# Shaping a minibinder against a small peptidoglycan-associated lipoprotein

The target, a small peptidoglycan-associated lipoprotein from Salipaludibacillus: MSRMLLIIFMSSCFYLTSCGSQAIVSNYPFLDTDGEEDTAVTILFSDDHDYSTENNYYDALIDVQQKHPNKLSNVNIVSQTDTELVQFYEIEQFPTLLLVDDLEVMLRIEGEKDVTSIYSKLDSTVKKQQERSS

The starting binder, 82 residues long: DEEEEEEEIKEAIIQFLRKMRRILFLRINRRRKKGGDDEEVEKIFKVLQSIQKMIKALQADDDDEEIDFFSVYDFVQSVLFN

Computed backbone of the complex, before any changes:
């Protein structure tokens, strides 16, 4: 009887699904940039119940995009209910803004901040990315 | 009370614009991930800039100017549905 083969196949499936990096990109394909013209992915972790503290983040994102029109075109808003991505990046506050390159965090801004602080950090990080890519 | 109603309408417009802003950011993500047209993404960012200006104008103390809700609604509708 082939019941032992079935158990072996089921065990192999569990083993293959334990790869964290592969699983996260499969569920969140916007993280896979293929090293294209967009060198970084912007992620804003949002509290769906109260996003009034996020207004300065949106203002800063729009302002950075005006200055660097091709560098902030990959912006993603992620809900606090997306527990897999929240746990993967160890998000403990909302809002939290990440700039990510190849899954690696290049910038992390946590909590309520003023527009000038968010803009300055974003602008500085985008400039570093441009220098690295050229 | 007309003054109270105007403030409620203003706040409702601001909340509507904030929701539209989030929707437009989500639309940008879908366009970039599918290898979308950069021209379309740039158009969406121009709409976001207009929304940012409208929200700031509505929040300013010198914003006693009449806000034409239908003009704001038509603008956002034209962006969402081309």
């Amino acid at each position: 009887m082939s019941r032992m083969l079935l158990i072996i196949f089921m065990s192999s499936c569990f083993y293959l699904t334990s790869c964290g990096s592969q699983a996260i990109v499969s569920n969140y394909p916007f993280l896979d940039t293929d090293g294209e013209e967009d060198t970084a992915v912007t992620i804003l972790f949002s509290d769906d119940h109260d996003y009034s503290t996020e207004n300065n983040y949106y203002d800063a994102l729009i302002d950075v995009q005006q200055k660097h029109p091709n560098k902030l075109s990959n912006v993603n808003i992620v809900s606090q209910t997306d527990t897999e991505l929240v746990q993967f990046y160890e998000i403990e506050q909302f809002p939290t803004l990440l700039l990510v390159d190849d899954l690696e965090v290049m910038l992390r801004i946590e909590g309520e901040k003023d527009v000038t602080s968010i803009y300055s950090k974003l602008d500085s990080t985008v400039k570093k990315q441009q220098e690295r890519s050229s | 009370d007309e003054e109270e109603e105007e403030e409620e309408i203003k706040e409702a417009i601001i909340q509507f614009l904030r929701k539209m802003r989030r929707i437009l950011f989500l639309r940008i993500n879908r366009r970039r991930k599918k290898g979308g047209d950069d021209e379309e993404v740039e158009k969406i960012f121009k709409v976001l800039q207009s929304i940012q200006k409208m929200i700031k104008a509505l929040q300013a103390d010198d914003d006693d100017e009449e806000i034409d809700f239908f003009s704001v609604y038509d603008f956002v509708q034209s962006v969402l549905f081309n």

Let's begin with the site. It centred on a helical stretch of the target from Tyr51 to Gln66, with the following loop and the strand carrying Val75 and Ile77. Leu61 and Ile62 offered hydrophobic surface, flanked by polar Asn55, Asp59 and Gln65. The binder faced it with its first two helices.

Every structure and outcome here was computed, not measured. In each round, the binder was mutated and compared with the parent, the best design up to then.

## Round 1: Arg32 to Lys, Gln52 to Leu

This pair was far inferior by the score, and no reliable pose emerged. Arg32, in helix 1, had only grazed the target's Ser73, but Gln52, in helix 2, had hydrogen-bonded to its Asp59. A leucine side chain cannot do that, a plausible cost, though neither mutation was tested alone.

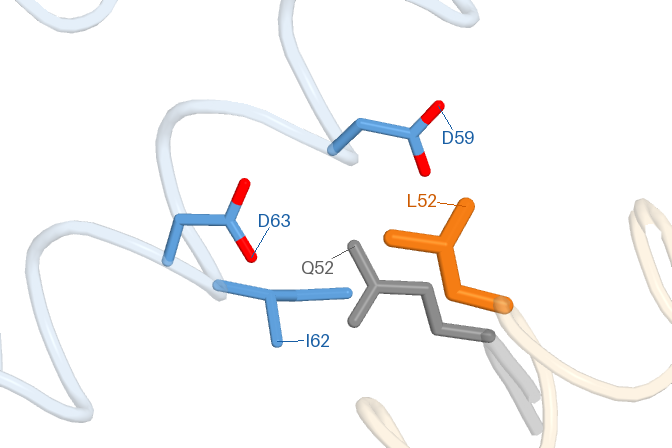
Gln52 to Leu on the parent's pose, with the old side chain gray, the new one orange, and target Asp59, Ile62 and Asp63 blue. Dashes in these pictures mark polar contacts in a single prediction; the text counts only contacts that most of the models share.

## Round 2: Arg18 to Tyr

By the score, this mutation was superior, and the variant became the parent. In helix 1, arginine had hydrogen-bonded to the target's Asn55; tyrosine instead lay against its Tyr51 and Ser52. The pose shifted, and binder Phe25 and Arg32 reached target Gln65. A broad ring may suit this aromatic patch, though the gain could also reflect the new seating.

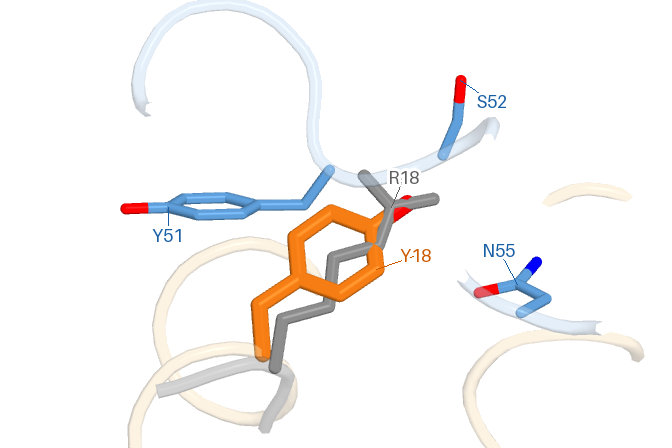
Arg18 to Tyr on the new pose, near target Tyr51, Ser52 and Asn55.

## Round 3: Arg22 to Phe, Phe70 to Met

The result was far inferior by the score, with no dependable placement of the binder. Arg22 had rested on the target's Ile77, while Phe70, in helix 3, had no steady target contact. A rigid ring may fit poorly where a flexible chain lay, or methionine may have disturbed the binder's fold.

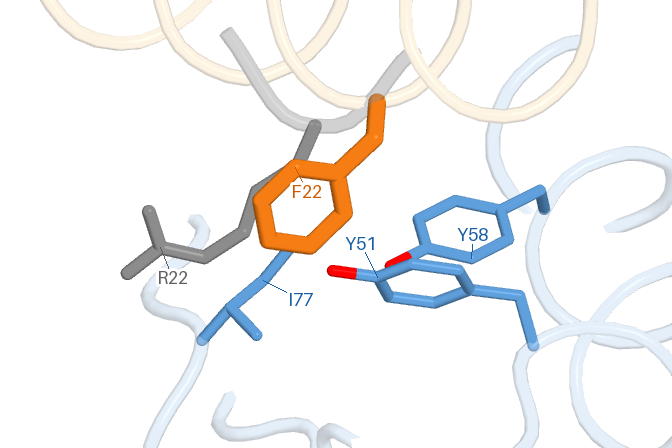
Arg22 to Phe, near target Tyr51, Tyr58 and Ile77.

## Round 4: Lys33 to Leu

The score was essentially unchanged, so the parent stayed. Late in helix 1, leucine kept lysine's contact with the target's Asn74 but gave up the hydrogen bond. That bond apparently contributed little.

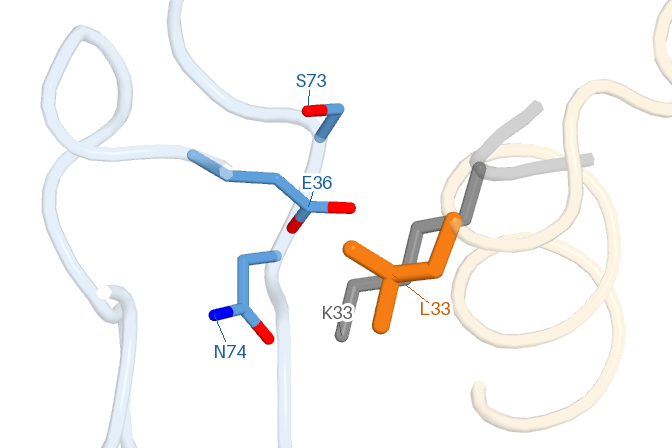
Lys33 to Leu, near target Glu36, Ser73 and Asn74.

## Round 5: Leu26 to Ile, Glu40 to Leu

Together these were superior by the score, and both were carried forward. Isoleucine sat against the target's Ile77, as leucine had, and position 40, in helix 2, made no steady contact either way.

Elsewhere, binder Arg22 gained a salt bridge to target Asp48, and binder Arg32 traded a backbone hydrogen bond at target Gln65 for bonds at Lys71 and Leu72. The benefit may have been indirect, and neither mutation can claim it alone.

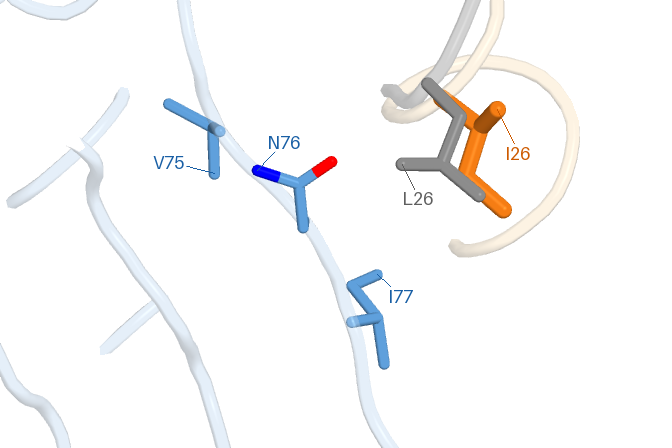
Leu26 to Ile, near target Val75, Asn76 and Ile77.

## Round 6: Arg21 to Gln, Lys33 to Asn

This variant was inferior by the score and was dropped. Arg21, in helix 1, had hydrogen-bonded to the target's Asn55 and leaned on its Tyr58; in a shifted pose, glutamine met Asp59 and Ile62 instead. Position 33 moved from target Ser73 to the backbone of Val75. Since that position had tolerated leucine, losing arginine's reach is the likelier cause.

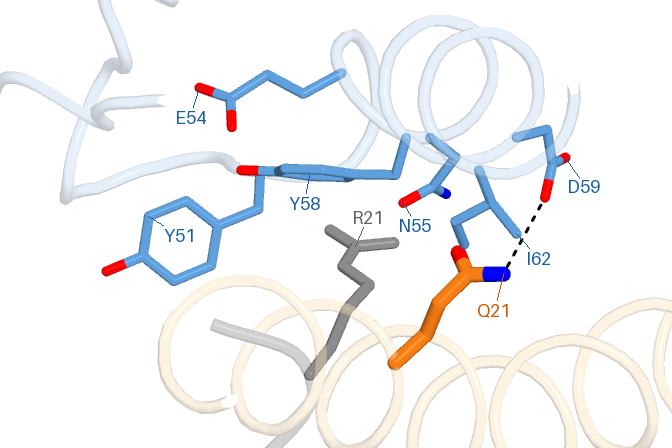
Arg21 to Gln, near target Asn55, Tyr58, Asp59 and Ile62.

## Round 7: Gln15 to Leu, Asn29 to Trp

The score rated this pair far inferior. Leu15 made fuller contact with the target's Tyr51, but Trp29 exchanged asparagine's hydrogen bond to target Gln65 and contact with Val75 for contact with Asn74. One helical turn away, binder Arg32 lost two backbone bonds to the target loop, suggesting that the large ring crowded this corner.

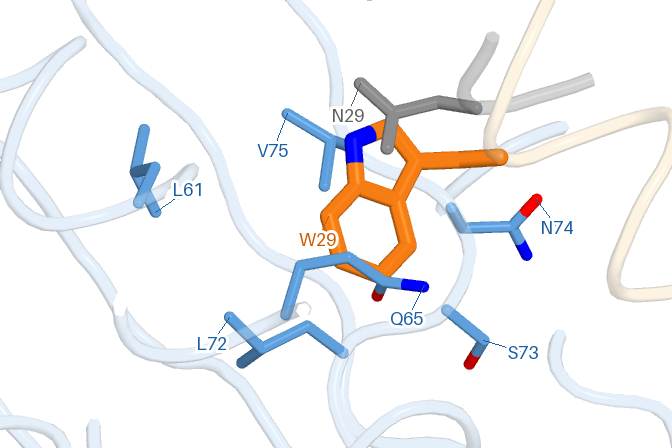
Asn29 to Trp, near target Gln65, Asn74 and Val75.

## Round 8: Tyr18 to Phe, Ile55 to Asp

Far inferior by the score, this variant had no trustworthy pose. Position 18, previously against the target's Tyr51 and Ser52, lost only a hydroxyl. Ile55, in helix 2, had just brushed target Asn55. Putting a charge there may have upset the binder's own packing, but the two effects cannot be separated.

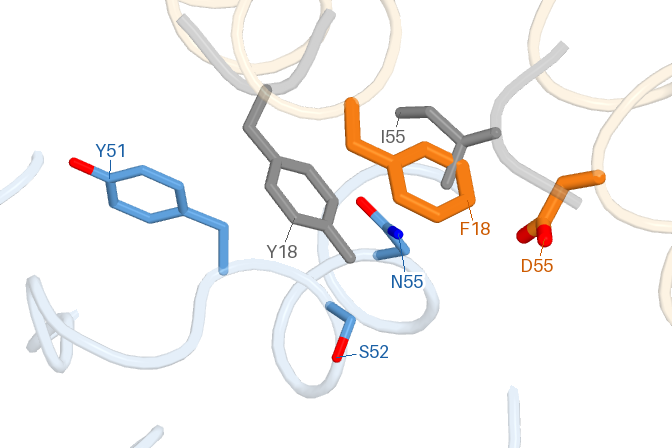
Tyr18 to Phe and Ile55 to Asp, near target Tyr51, Ser52 and Asn55.

## Round 9: Tyr18 to Lys, Arg32 to Thr

These mutations proved far inferior by the score, and the pose moved. Lys18 touched the target's Asn55 rather than Tyr51 and Ser52. Arg32 had hydrogen-bonded to the target backbone at Pro69, Lys71 and Leu72, whereas short threonine scarcely reached Asn74. Contacts at both ends of the site went together, and either loss could have mattered.

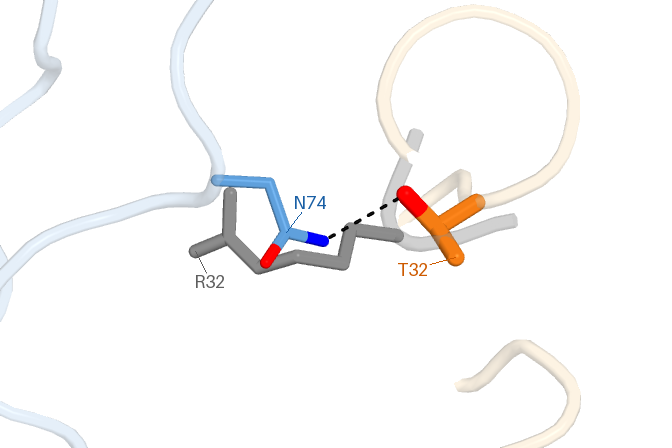
Arg32 to Thr on the variant's pose, near target Asn74.

## Round 10: Val41 to Lys

This single mutation was inferior by the score. Neither side chain at this helix 2 position touched the target steadily, so local contacts offer no explanation. The pose did shift, separating binder Tyr18 from target Tyr51 and binder Asn29 from its bond to target Gln65. Perhaps valine helped position the helices.

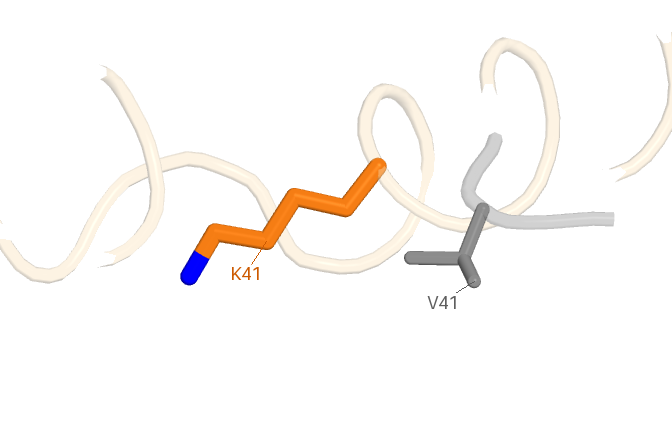
Val41 to Lys, with no target residue close enough to draw.

## Round 11: Arg22 to Lys, Phe25 to Val

The score came out about level, and the parent was retained. Lys22 stayed on the target's Ile77 but lost the Asp48 salt bridge. Phe25 had spanned target Tyr58, Leu61, Ile62, Gln65 and Val75; valine kept Tyr58 and hydrogen-bonded to Gln65 through its backbone. New contacts from binder Ile28 and Asn29 may have compensated for the missing ring.

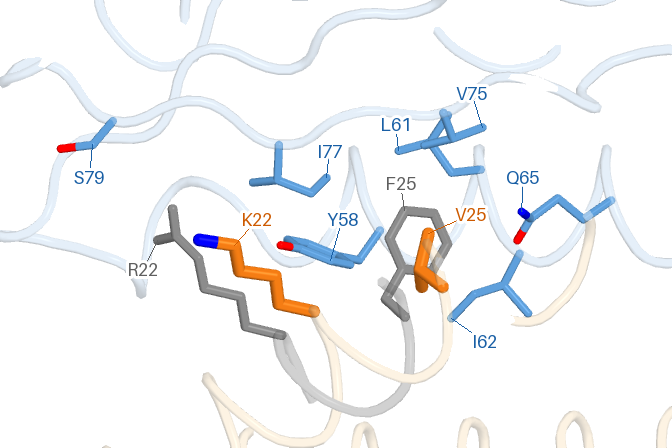
Phe25 to Val and Arg22 to Lys, near target Tyr58, Leu61, Ile62, Gln65, Val75 and Ile77.

## Round 12: Gln15 to Tyr, Leu48 to Trp

By the score, this pair was on a par with the parent, and it was not kept. Tyr15 settled against the target's Tyr51, and Trp48, in helix 2, extended leucine's contact with target Ile62 to Tyr58 and Asp59. But the pose shifted, and binder Arg21 and Arg32 lost contacts, possibly cancelling the gain.

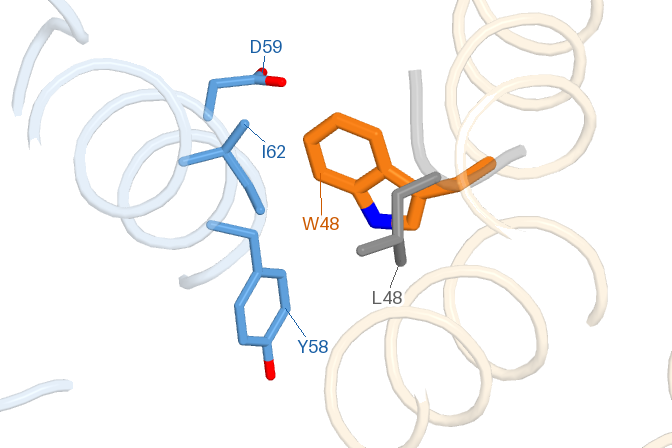
Leu48 to Trp, near target Tyr58, Asp59 and Ile62.

## Round 13: Ile55 to Val

Removing this one carbon left the design inferior by the score, and the parent stood. The faint touch on the target's Asn55 disappeared, as did binder Gln52's hydrogen bond to that residue's backbone. Together with round 8, this suggests that isoleucine's hydrophobic bulk supported the neighbouring interface.

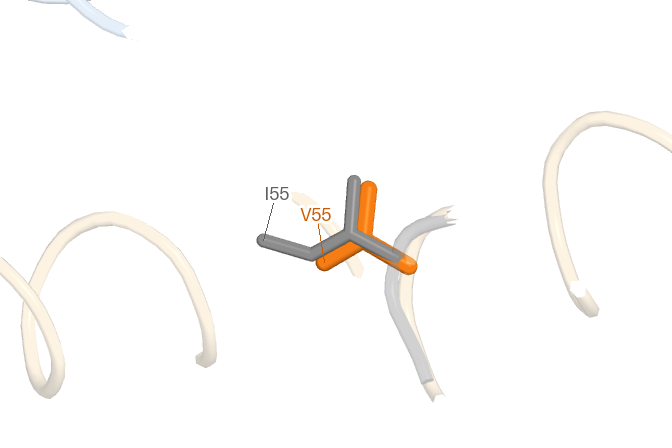
Ile55 to Val on the variant's pose, with no target residue close enough to draw.

## Round 14: Arg21 to Phe, Asn29 to Tyr

The combination was far inferior by the score. Phe21 lay on the target's Tyr58 and Ile62 but could not hydrogen-bond to Asn55. Tyr29 gave up target Gln65 for the stretch from Leu72 to Val75. The pose moved and binder Arg32 lost contacts, so, as in round 7, a ring at position 29 may have displaced it.

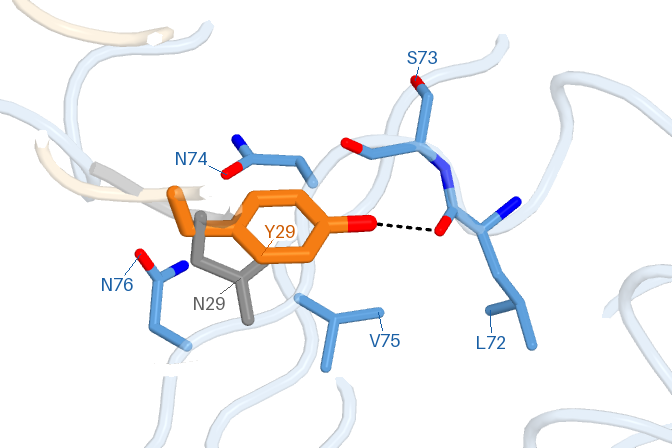
Asn29 to Tyr on the variant's pose, near target Leu72 through Asn76.

## Round 15: Arg21 to Trp, Lys33 to Tyr

Here the variant was far inferior by the score, and its pose could not be established. The mutations removed the arginine that met the target's Asn55 and Tyr58, and the lysine beside its Ser73. Every replacement of Arg21 had fared poorly, suggesting a need for a long polar chain, though each came with a second mutation.

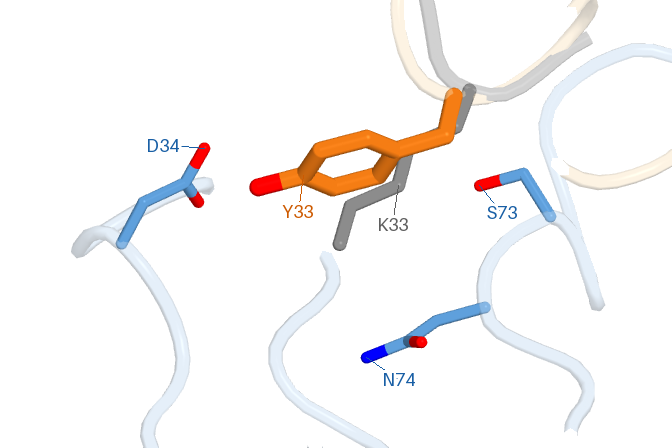
Lys33 to Tyr on the parent's pose, near target Asp34, Ser73 and Asn74.

## Round 16: Lys46 to Glu, Lys56 to Arg

This pair in helix 2 was superior by the score, and both mutations were kept. Position 46 had no steady target contact before or after. Arg56 preserved lysine's salt bridge to the target's Asp59 and added a hydrogen bond to its Asn56. Arginine's forked tip can serve two partners, a plausible explanation, although Glu46 may have contributed. Binder Arg22's bridge to target Asp48 was lost despite the improvement.

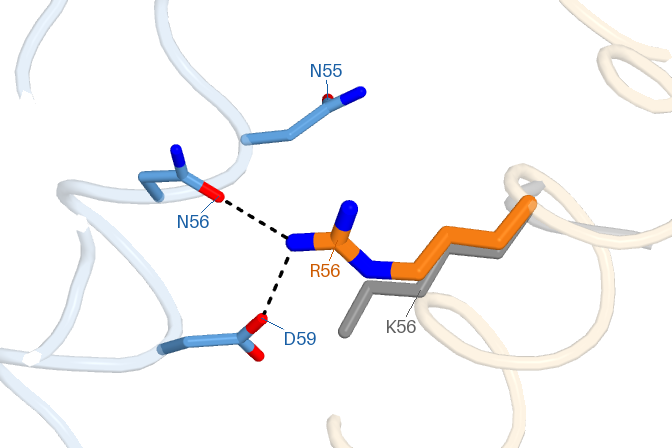
Lys56 to Arg, near target Asn55, Asn56 and Asp59.

## What this target wants

The best design came from round 16 and carried Tyr18, Ile26, Leu40, Glu46 and Arg56. It was far superior to the start by the score, with a confidently predicted interface.

Its sequence: DEEEEEEEIKEAIIQFLYKMRRILFIRINRRRKKGGDDELVEKIFEVLQSIQKMIRALQADDDDEEIDFFSVYDFVQSVLFN

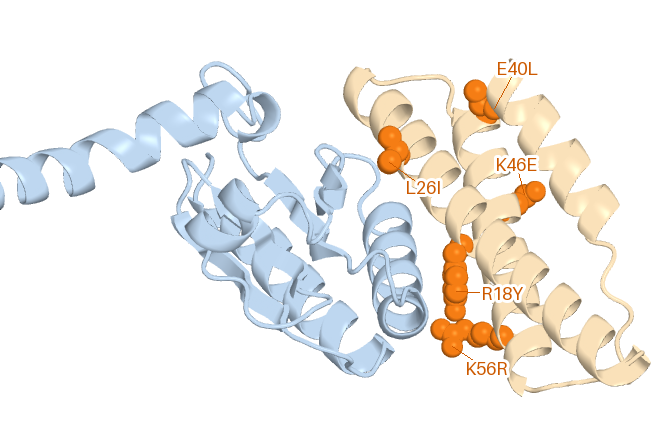
The final complex, with the target pale blue, the binder pale orange and the mutated side chains as orange spheres.

The predictions favored a hydrophobic centre with polar anchors around it. Binder Phe25, Phe45 and Leu48 covered target Ile62 and its surroundings, although valine at 25 was tolerated alongside Lys22, and Trp48 with Tyr15 brought no gain.

Along helix 1, they favored tyrosine at 18 against target Tyr51, arginine at 21 for target Asn55 and Tyr58, and a long flexible chain at 22 over target Ile77. Small, polar Asn29 served target Gln65, while Arg32 reached the loop backbone. On helix 2, binder Gln52 and Arg56 gripped target Asp59, with binder Gln49 and Gln59 bonding to target Gln66 and Asn55, respectively.

The predictions argued against rings at binder positions 21, 22 and 29, and against stripping the polar groups from 32 or 52, though that evidence came from paired mutations. They also favored keeping binder Val41 and Ile55, where single mutations cost ground even though those side chains hardly met the target.